# Mutating a nanobody against a Paraburkholderia HicB family protein

The nanobody covered a mixed surface: a largely hydrophobic helix face, a glycine-rich loop, and strands bearing charged side chains and a tyrosine. The target was a predicted nuclease of the RNase H fold, HicB family, from Paraburkholderia. Every structure and outcome here reflects a computed view of the interface, and none was measured in a lab.

Target sequence: MNILTIDNHRAVVTYDPDTDMLRGEFLGLNGGADFYASDIPTLKAEGSRSLAAFLEVCKENGIDPFRHFSGRFNARINPELHARAVETAAAEGISLNQLIERAIEHEVMT

Starting nanobody: DVQLVESGGGLVQPGGSLRLSCAASGRTSRIPAMGWFRQAPGKAREFVVAISRDGITKDAVSLEGRFTISRDNAKNTVYLQINSLRPEDTAVYYCASTRFWSLPLIELLSAYLYWGQGTLVTVSS

Computed backbone of the complex, before any changes:
Amino acid sequence: MNILTIDNHRAVVTYDPDTDMLRGEFLGLNGGADFYASDIPTLKAEGSRSLAAFLEVCKENGIDPFRHFSGRFNARINPELHARAVETAAAEGISLNQLIERAIEHEVMT
Amino acid sequence: DVQLVESGGGLVQPGGSLRLSCAASGRTSRIPAMGWFRQAPGKAREFVVAISRDGITKDAVSLEGRFTISRDNAKNTVYLQINSLRPEDTAVYYCASTRFWSLPLIELLSAYLYWGQGTLVTVSS
Repeated sequence: MNILTIDNHRAVVTYDPDTDMLRGEFLGLNGGADFYASDIPTLKAEGSRSLAAFLEVCKENGIDPFRHFSGRFNARINPELHARAVETAAAEGISLNQLIERAIEHEVMT
Repeated sequence: DVQLVESGGGLVQPGGSLRLSCAASGRTSRIPAMGWFRQAPGKAREFVVAISRDGITKDAVSLEGRFTISRDNAKNTVYLQINSLRPEDTAVYYCASTRFWSLPLIELLSAYLYWGQGTLVTVSS
């Protein structure tokens, strides 16, 4: 995963084949402040401009510019995997939620 | 620097349909998030509908699905299909674009950086 830091905010950088350009997306914003360029120095400049515009509109309208996550979400998974997760959690003496959180932590921290 | 040019306005009868176009040019090799607003005589400019870069749409609830936005990425153009036209739909329709997609913000005039000149739609019997 390619991450840039622009004005103390993290953005994911990907190649966009539709435009043949680099595309940046800020993480954790209450919305998207996307930006495009053909090289990294220009991409950082565009990212700074897009972020500044987004933050200014949020400030002008009293809107929180950042996403907040409750830790609650819905998921639909293979029923057999669901059964195995329940069995595994029971065998380890933890809740299904605790097992899921551990699995997610393992996937996102590596 | 993005330039937006609307077209397709005109005189139509109630119950009719009209398709507006907004062509974007300049520093946009992929259409940014775009929206349509309208301003009836003597009224404030109001949100109609918007579409994100990825094709996600948001429309004004009061318009109850009579207004449909679509986009053609190859032409850097968005379209507004207006169906079942009513006299109260008479307005200047403006295309606008912004660098972000945010549901709390996408309906706000202040969210939009670039604006077209507008195209007049007149609905009369």

Numbering is sequential along each chain and follows no antibody scheme. At the start, the binder's CDR3 made most of the contacts. Its F100, P104 and L105 covered a patch formed by target A33, A53, F54, V57 and I63, its W101 paired backbones with target G32, and its R99 formed a salt bridge with target E46. In CDR2, R53 hydrogen-bonded to target Y36. Each candidate added binder mutations to the incumbent, the best design up to that point.

## Candidate 1: S29→K, P32→F, L108→R

In CDR1, S29 grazed target T19 and M21, and P32 had no stable partner. In CDR3, L108 rested against target N61. With S29→K, P32→F and L108→R, affinity was predicted to rise, and this candidate became the incumbent.

K29 lay against target T19 and Y36, F32 covered target G32 and D34, and R108 added a hydrogen bond to target N61. Larger CDR1 side chains probably closed a gap over the strands, though no mutation was tested alone.

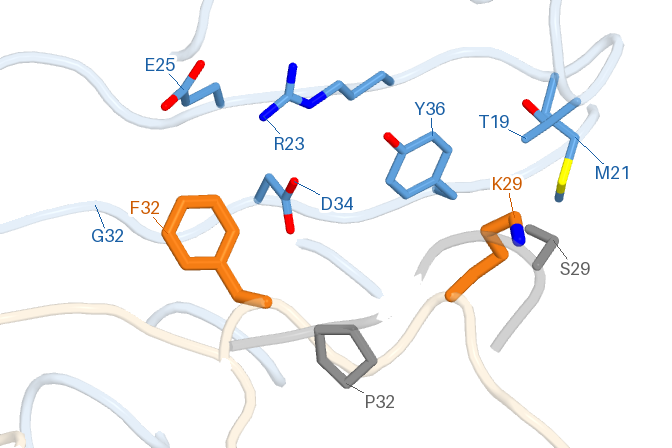
S29→K and P32→F near target T19, G32, D34 and Y36, with the old binder laid onto the new pose, old side chains gray, new ones orange and target residues blue. Throughout, dashed lines are the polar contacts of just the one model drawn; the description keeps to bonds found in a majority of the models.

## Candidate 2: R30→M, D54→K, P104→S

Binder R30 in CDR1 and D54 in CDR2 formed salt bridges with target E46 and R23, respectively, while P104 touched target I63. When R30→M, D54→K and P104→S were tried, modelled binding dropped sharply.

No reliable pose emerged. Removing both charge pairs and placing a lysine beside target R23 plausibly outweighed any relief of the repulsion between binder D54 and target E25.

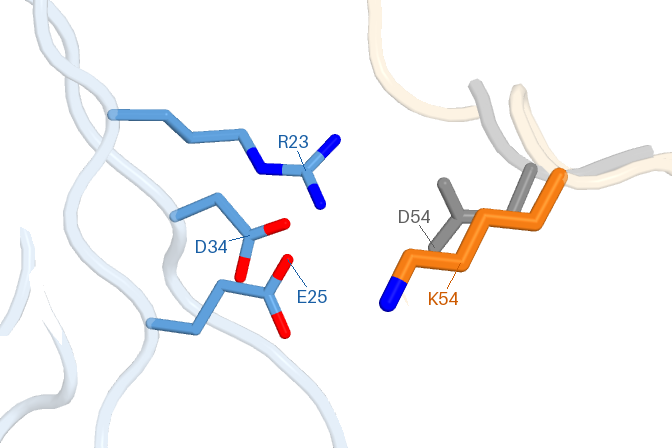
D54→K near target R23, E25 and D34.

## Candidate 3: R99→Q, W101→Q, S102→Y

Binder R99 paired with target E46, while W101 and S102 hydrogen-bonded to the target backbone at G32 and N30. The R99→Q, W101→Q, S102→Y variant was expected to bind far more weakly than the incumbent.

Its placement was uncertain. Glutamine can make the same backbone bond as tryptophan, but may have supported the loop less well, and tyrosine may have been too bulky at 102.

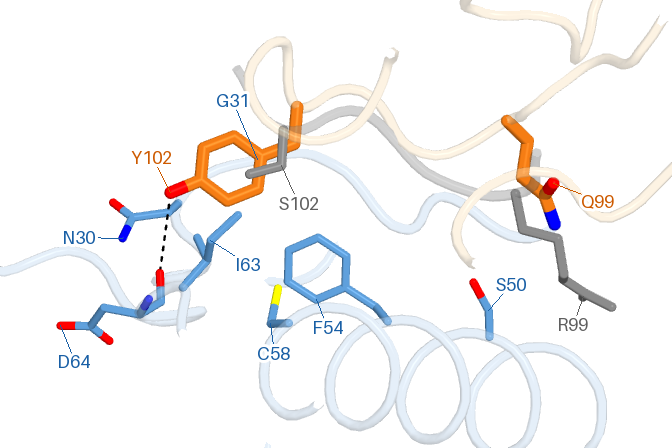
S102→Y and R99→Q near target N30, S50, F54 and I63.

## Candidate 4: I106→F, Y112→Q

I106→F and Y112→Q changed CDR3 residues that had no lasting contact with the target. The prediction classed this mutant as affinity-reducing.

The binder docked differently, with Q112 against target V57 and F106 still unengaged. Residues outside the interface may have influenced how CDR3 was presented.

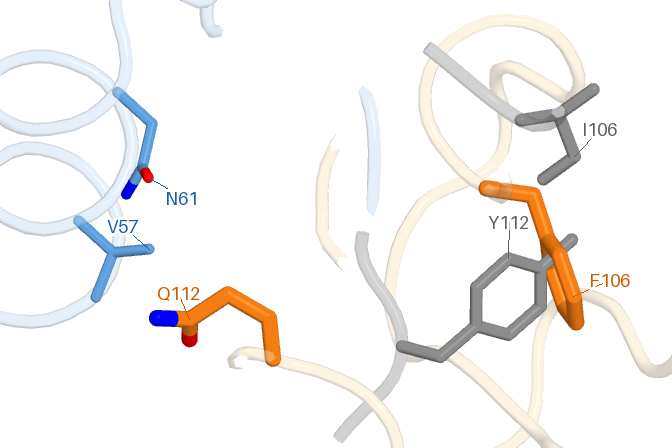
Y112→Q and I106→F with target V57 and N61, the old binder laid onto the new pose.

## Candidate 5: R99→T, F100→L, W101→H

Binder F100 sat among target A33, A53, F54 and V57, flanked by the R99 salt bridge and the W101 backbone bond. For the R99→T, F100→L, W101→H variant, computed binding strength shrank greatly.

No dependable complex was found. Three smaller side chains in a row probably left the center of the interface underfilled.

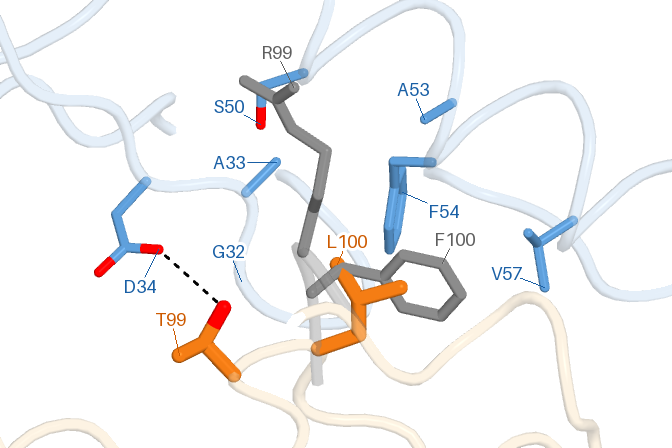
F100→L and R99→T near target A33, A53, F54 and V57.

## Candidate 6: R99→Y, S110→Y, A111→T

Besides pairing with target E46, binder R99 lay along target R49 and S50. Binder S110 hydrogen-bonded to target N61, and A111 brushed target V57. With R99→Y, S110→Y and A111→T, affinity was predicted to fall steeply.

The pose was unresolved. The new rings may have crowded the helix while displacing polar bonds.

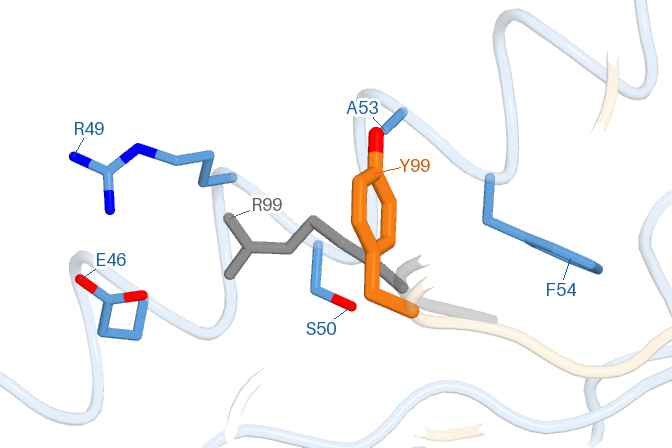
R99→Y near target E46, R49 and S50.

## Candidate 7: R53→T, P104→R, S110→A

Binder R53 formed a salt bridge with target D34 and leaned on target Y36, while P104 and S110 met target I63 and N61. R53→T, P104→R and S110→A were tried, and binding dropped heavily in the model.

No new contacts could be trusted. Threonine lacks arginine's reach and charge, alanine lacks a hydroxyl, and arginine is a poor match for an isoleucine surface, so any of the three could have contributed.

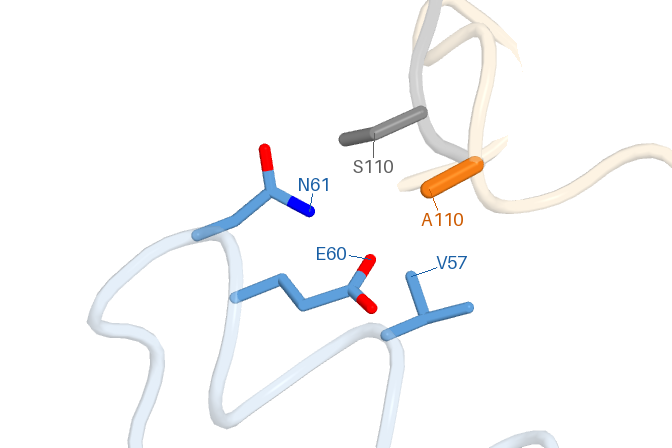
S110→A near target V57, E60 and N61.

## Candidate 8: R30→M, P104→K, L105→I

Binder R30 paired with target E46, P104 touched target I63, and L105 nestled among target V57, C58, N61 and I63. The R30→M, P104→K, L105→I variant was expected to bind much more weakly than the incumbent.

It found no convincing pose. Losing proline's rigidity next to a newly β-branched residue may have distorted the loop.

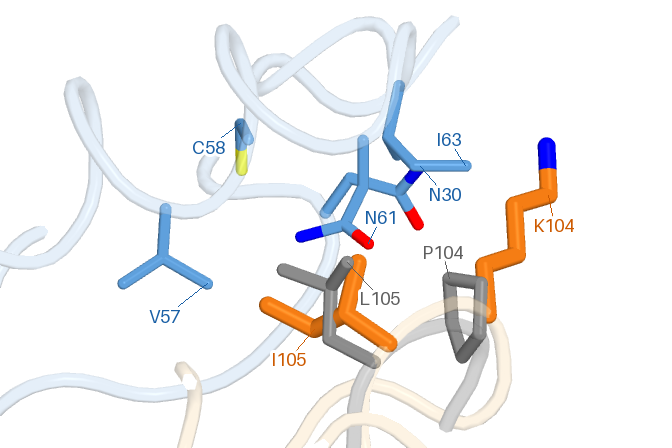
L105→I and P104→K near target V57, C58, N61 and I63.

## Candidate 9: I31→V, Y112→Q

Neither I31 in CDR1 nor Y112 in CDR3 touched the target consistently. The I31→V, Y112→Q mutant was computed to be strongly affinity-reducing.

The binder could not be placed reliably, and the contacts did not explain why.

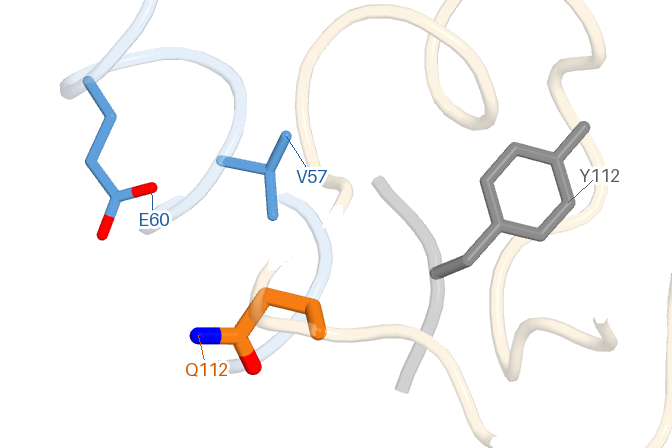
Y112→Q near target V57 and E60, with the variant laid onto the incumbent's pose.

## Candidate 10: K29→S, F32→P, I56→S

Binder K29 touched target T19 and Y36, F32 covered target G32 and D34, and I56 in CDR2 had no regular partner. For the K29→S, F32→P, I56→S variant, predicted binding strength shrank markedly.

No clear pose remained. Two mutations restored starting residues, which supported a role for the larger CDR1 side chains, although I56→S confounded the comparison.

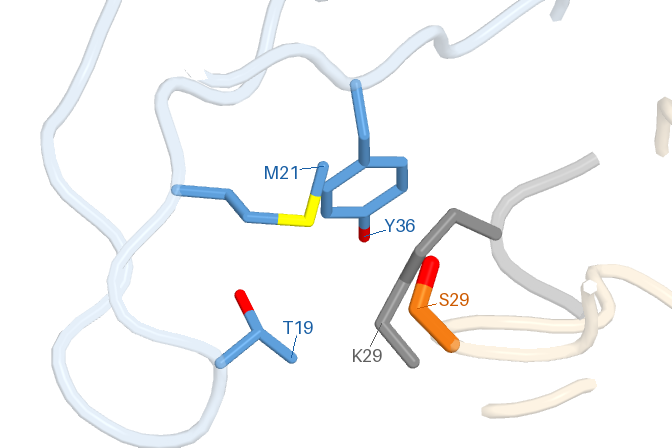
K29→S near target T19, M21 and Y36.

## Candidate 11: T98→S, S102→L, Y112→Q

Binder S102 hydrogen-bonded to the backbone of target N30, while T98 and Y112, also in CDR3, made no persistent contact. With T98→S, S102→L and Y112→Q, affinity was predicted to rise, and all three were carried forward.

L102 settled against target F54, V57 and I63, while S98 and Q112 stayed unengaged. Binder F32 gained contact with target E25 and A33, and binder R30 and R99 lost their salt bridges to target E46. Leucine plausibly filled the hydrophobic patch well enough to repay the lost polar bonds. Y112→Q had appeared in two weaker candidates, so its own effect remained unclear.

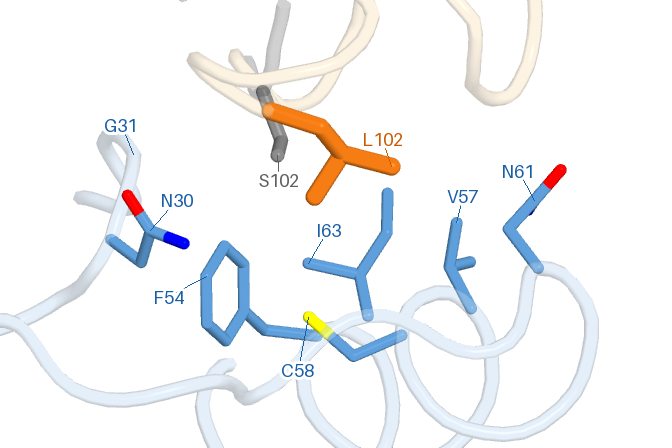
S102→L near target N30, F54, V57 and I63.

## Candidate 12: F32→L, D54→E, L103→M

Binder F32 spanned target E25, G32, A33 and D34, and D54 paired with target R23. In CDR3, L103 touched target N30 and G31, sharing a backbone bond with the former. When F32→L, D54→E and L103→M were tried, modelled binding dropped sharply.

These mild substitutions left no credible pose. A flat ring may suit the exposed backbone around target G32, and a longer acid may have come too near target E25.

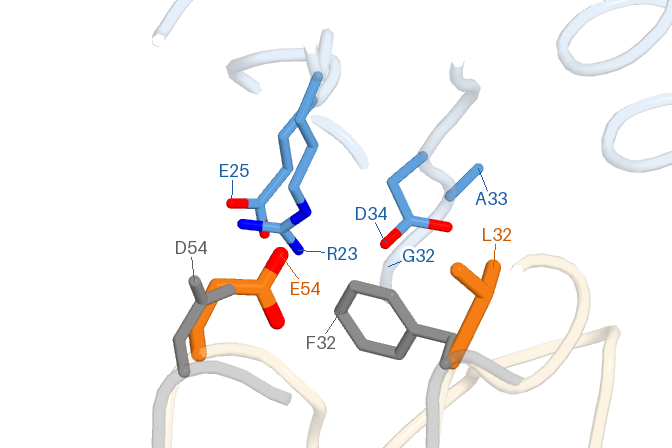
F32→L and D54→E near target R23, E25, G32 and D34, with the variant laid onto the incumbent's pose.

## Candidate 13: I31→V, L109→G

Binder I31 in CDR1 and L109 in CDR3 both lacked stable target contacts. The I31→V, L109→G variant was expected to bind far more strongly than the incumbent, and replaced it.

Neither new residue engaged the target. Elsewhere, binder R53 gained salt bridges with target D16 and D18, W101 pressed against target G32, and L103 released target N30. The effect was presumably indirect, perhaps because glycine let CDR3 reseat the binder. I31→V had also been part of a much weaker candidate, and neither mutation was isolated.

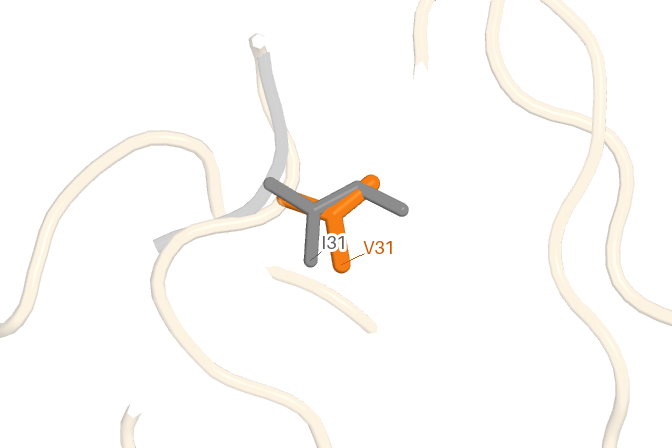
I31→V, with no target residue near enough to be drawn.

## Candidate 14: F100→Y, P104→A

Binder F100 still sat among target A33, A53, F54 and V57, with P104 against target I63. The prediction classed the F100→Y, P104→A mutant as strongly affinity-reducing.

Its pose was indeterminate. Burying a hydroxyl among nonpolar residues is costly, and alanine may have loosened the turn, so either mutation could have been responsible.

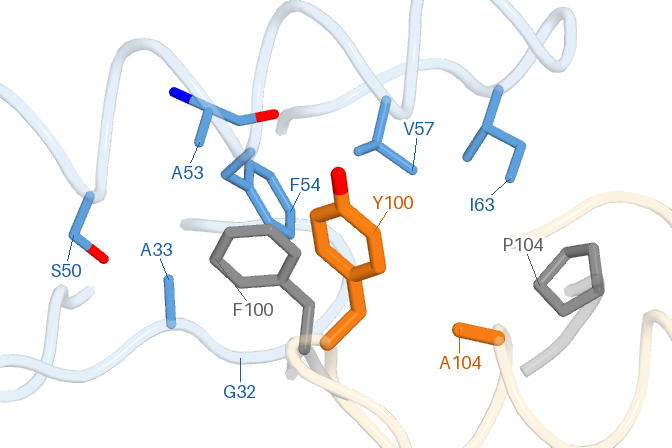
F100→Y and P104→A near target A33, F54, V57 and I63, with the variant laid onto the incumbent's pose.

## Candidate 15: F32→I, R99→E, L102→W

Binder F32 covered target E25 and G32 through D34, R99 now only skimmed target S50 and A53, and L102 met target F54, V57, C58 and I63. For the F32→I, R99→E, L102→W variant, computed binding strength shrank greatly.

No trustworthy complex resulted. Like tyrosine earlier, tryptophan may have been too large at 102, though the lost ring at 32 and the reversed charge at 99 were also possible causes.

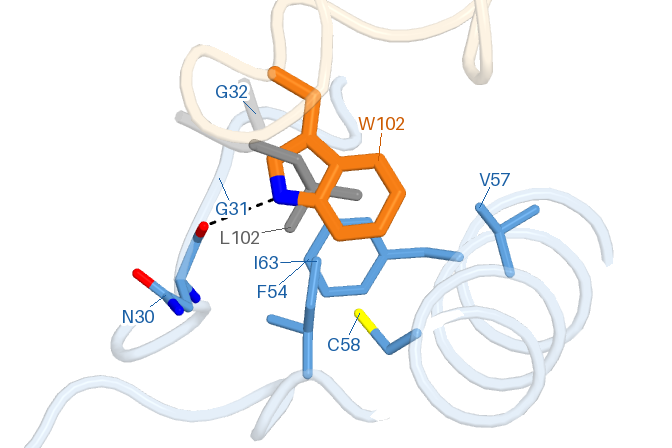
L102→W near target F54, V57, C58 and I63.

## Candidate 16: K29→L, R99→Q, Q112→M

Binder K29 lay across target T19, M21 and Y36, R99 grazed the helix, and Q112 by now hydrogen-bonded to target E60 and N61. With K29→L, R99→Q and Q112→M, affinity was predicted to fall steeply.

The pose shifted. L29 and M112 had no firm contacts, and Q99 only brushed target G32, A33 and A53. Binder V31 reached target Y36, but F32 left target E25, G32 and D34. Losing polar side chains at both edges probably let the binder slide.

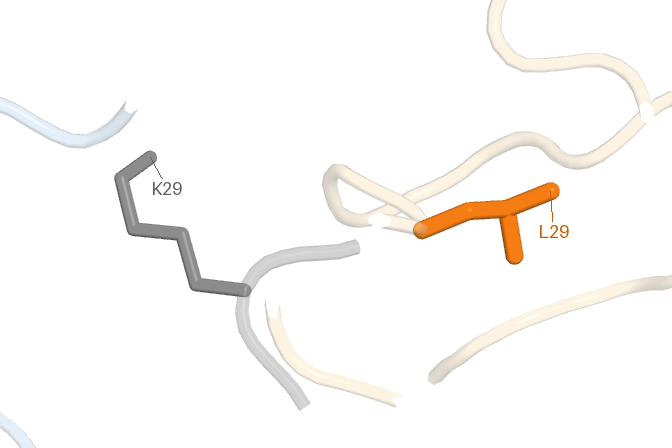
K29→L, with the old binder laid onto the new pose and no target residue near enough to be drawn.

## Candidate 17: K29→M, W101→H

Binder K29 touched target T19, M21 and Y36, while W101 rested on target G31 and G32 and kept its backbone bond. K29→M and W101→H were tried, and binding dropped heavily in the model.

No pose was well supported. Every replacement of W101 had accompanied a large loss, suggesting that its broad ring suited the glycine loop, though it was never mutated alone.

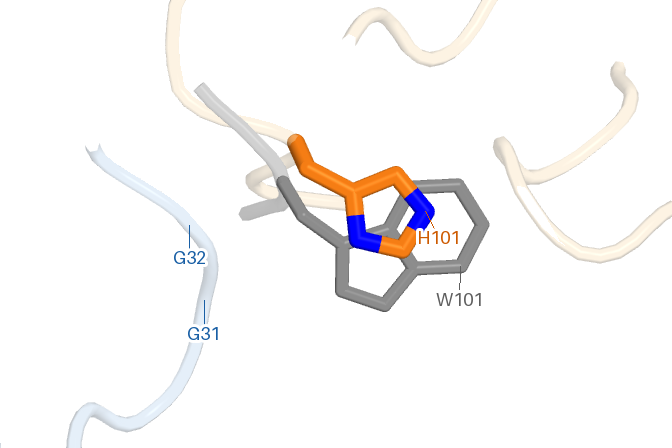
W101→H near target G31 and G32.

## Candidate 18: K29→S, G109→L

K29→S shortened the side chain lying across target T19, M21 and Y36, and G109→L restored leucine at a position without stable contacts. This variant was expected to bind more weakly than the incumbent, which was retained.

S29 kept only target Y36, and L109 remained unengaged. Binder R53 traded target D16 and D18 for D34, and L103 returned to target N30. This reversal fitted the idea that glycine at 109 had permitted the earlier rearrangement, although lysine's lost reach may also have mattered.

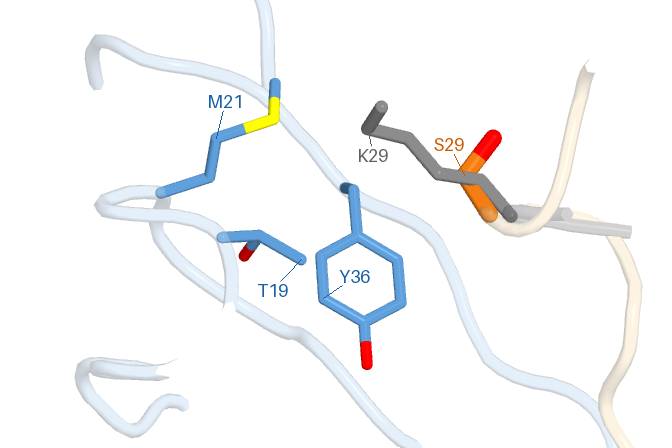
K29→S near target T19, M21 and Y36.

## The resulting design

Candidate 13 was the overall best, with far stronger predicted binding than the start. It carried S29→K, I31→V, P32→F, T98→S, S102→L, L108→R, L109→G and Y112→Q, and its interface was modelled with confidence.

Final nanobody: DVQLVESGGGLVQPGGSLRLSCAASGRTKRVFAMGWFRQAPGKAREFVVAISRDGITKDAVSLEGRFTISRDNAKNTVYLQINSLRPEDTAVYYCASSRFWLLPLIERGSAQLYWGQGTLVTVSS

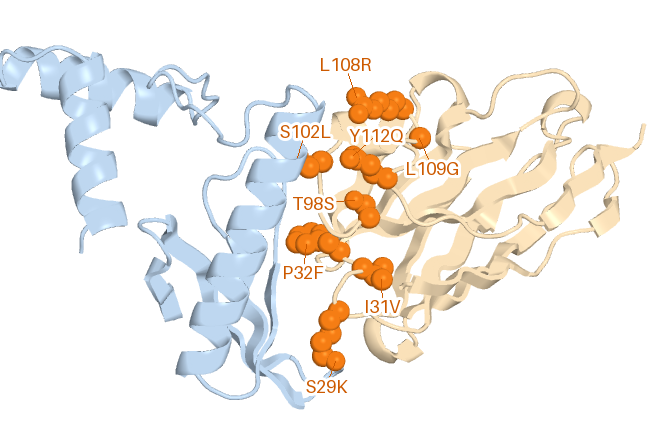
The whole final complex, with the target pale blue, the binder pale orange and side chains that differ from the start as orange spheres.

## What this target wants from a binder

Because mutations always came in groups, each positional preference is an inference. At the center, the predictions favored a closely fitted hydrophobic CDR3: phenylalanine at 100 and leucine at 102 against target F54 and V57, tryptophan at 101 over target G31 and G32, and proline at 104 beside target I63.

Toward the strands, they favored a flat ring at binder position 32 and a long lysine at 29, along with complementary charges: binder R53 facing target D16 and D18, and binder D54 facing target R23. At the helix end, they favored hydrogen-bonding side chains, with binder R108 and Q112 meeting target N61, and Q112 also reaching target E60. Glycine at 109 seemed to help indirectly, while salt bridges to target E46 appeared dispensable.

The predictions disfavored combinations that removed the rings at binder positions 32 or 100, shrank W101, added a hydroxyl at 100, put a bulky aromatic at 102, replaced P104, or disturbed the charge pairs made by R53 and D54.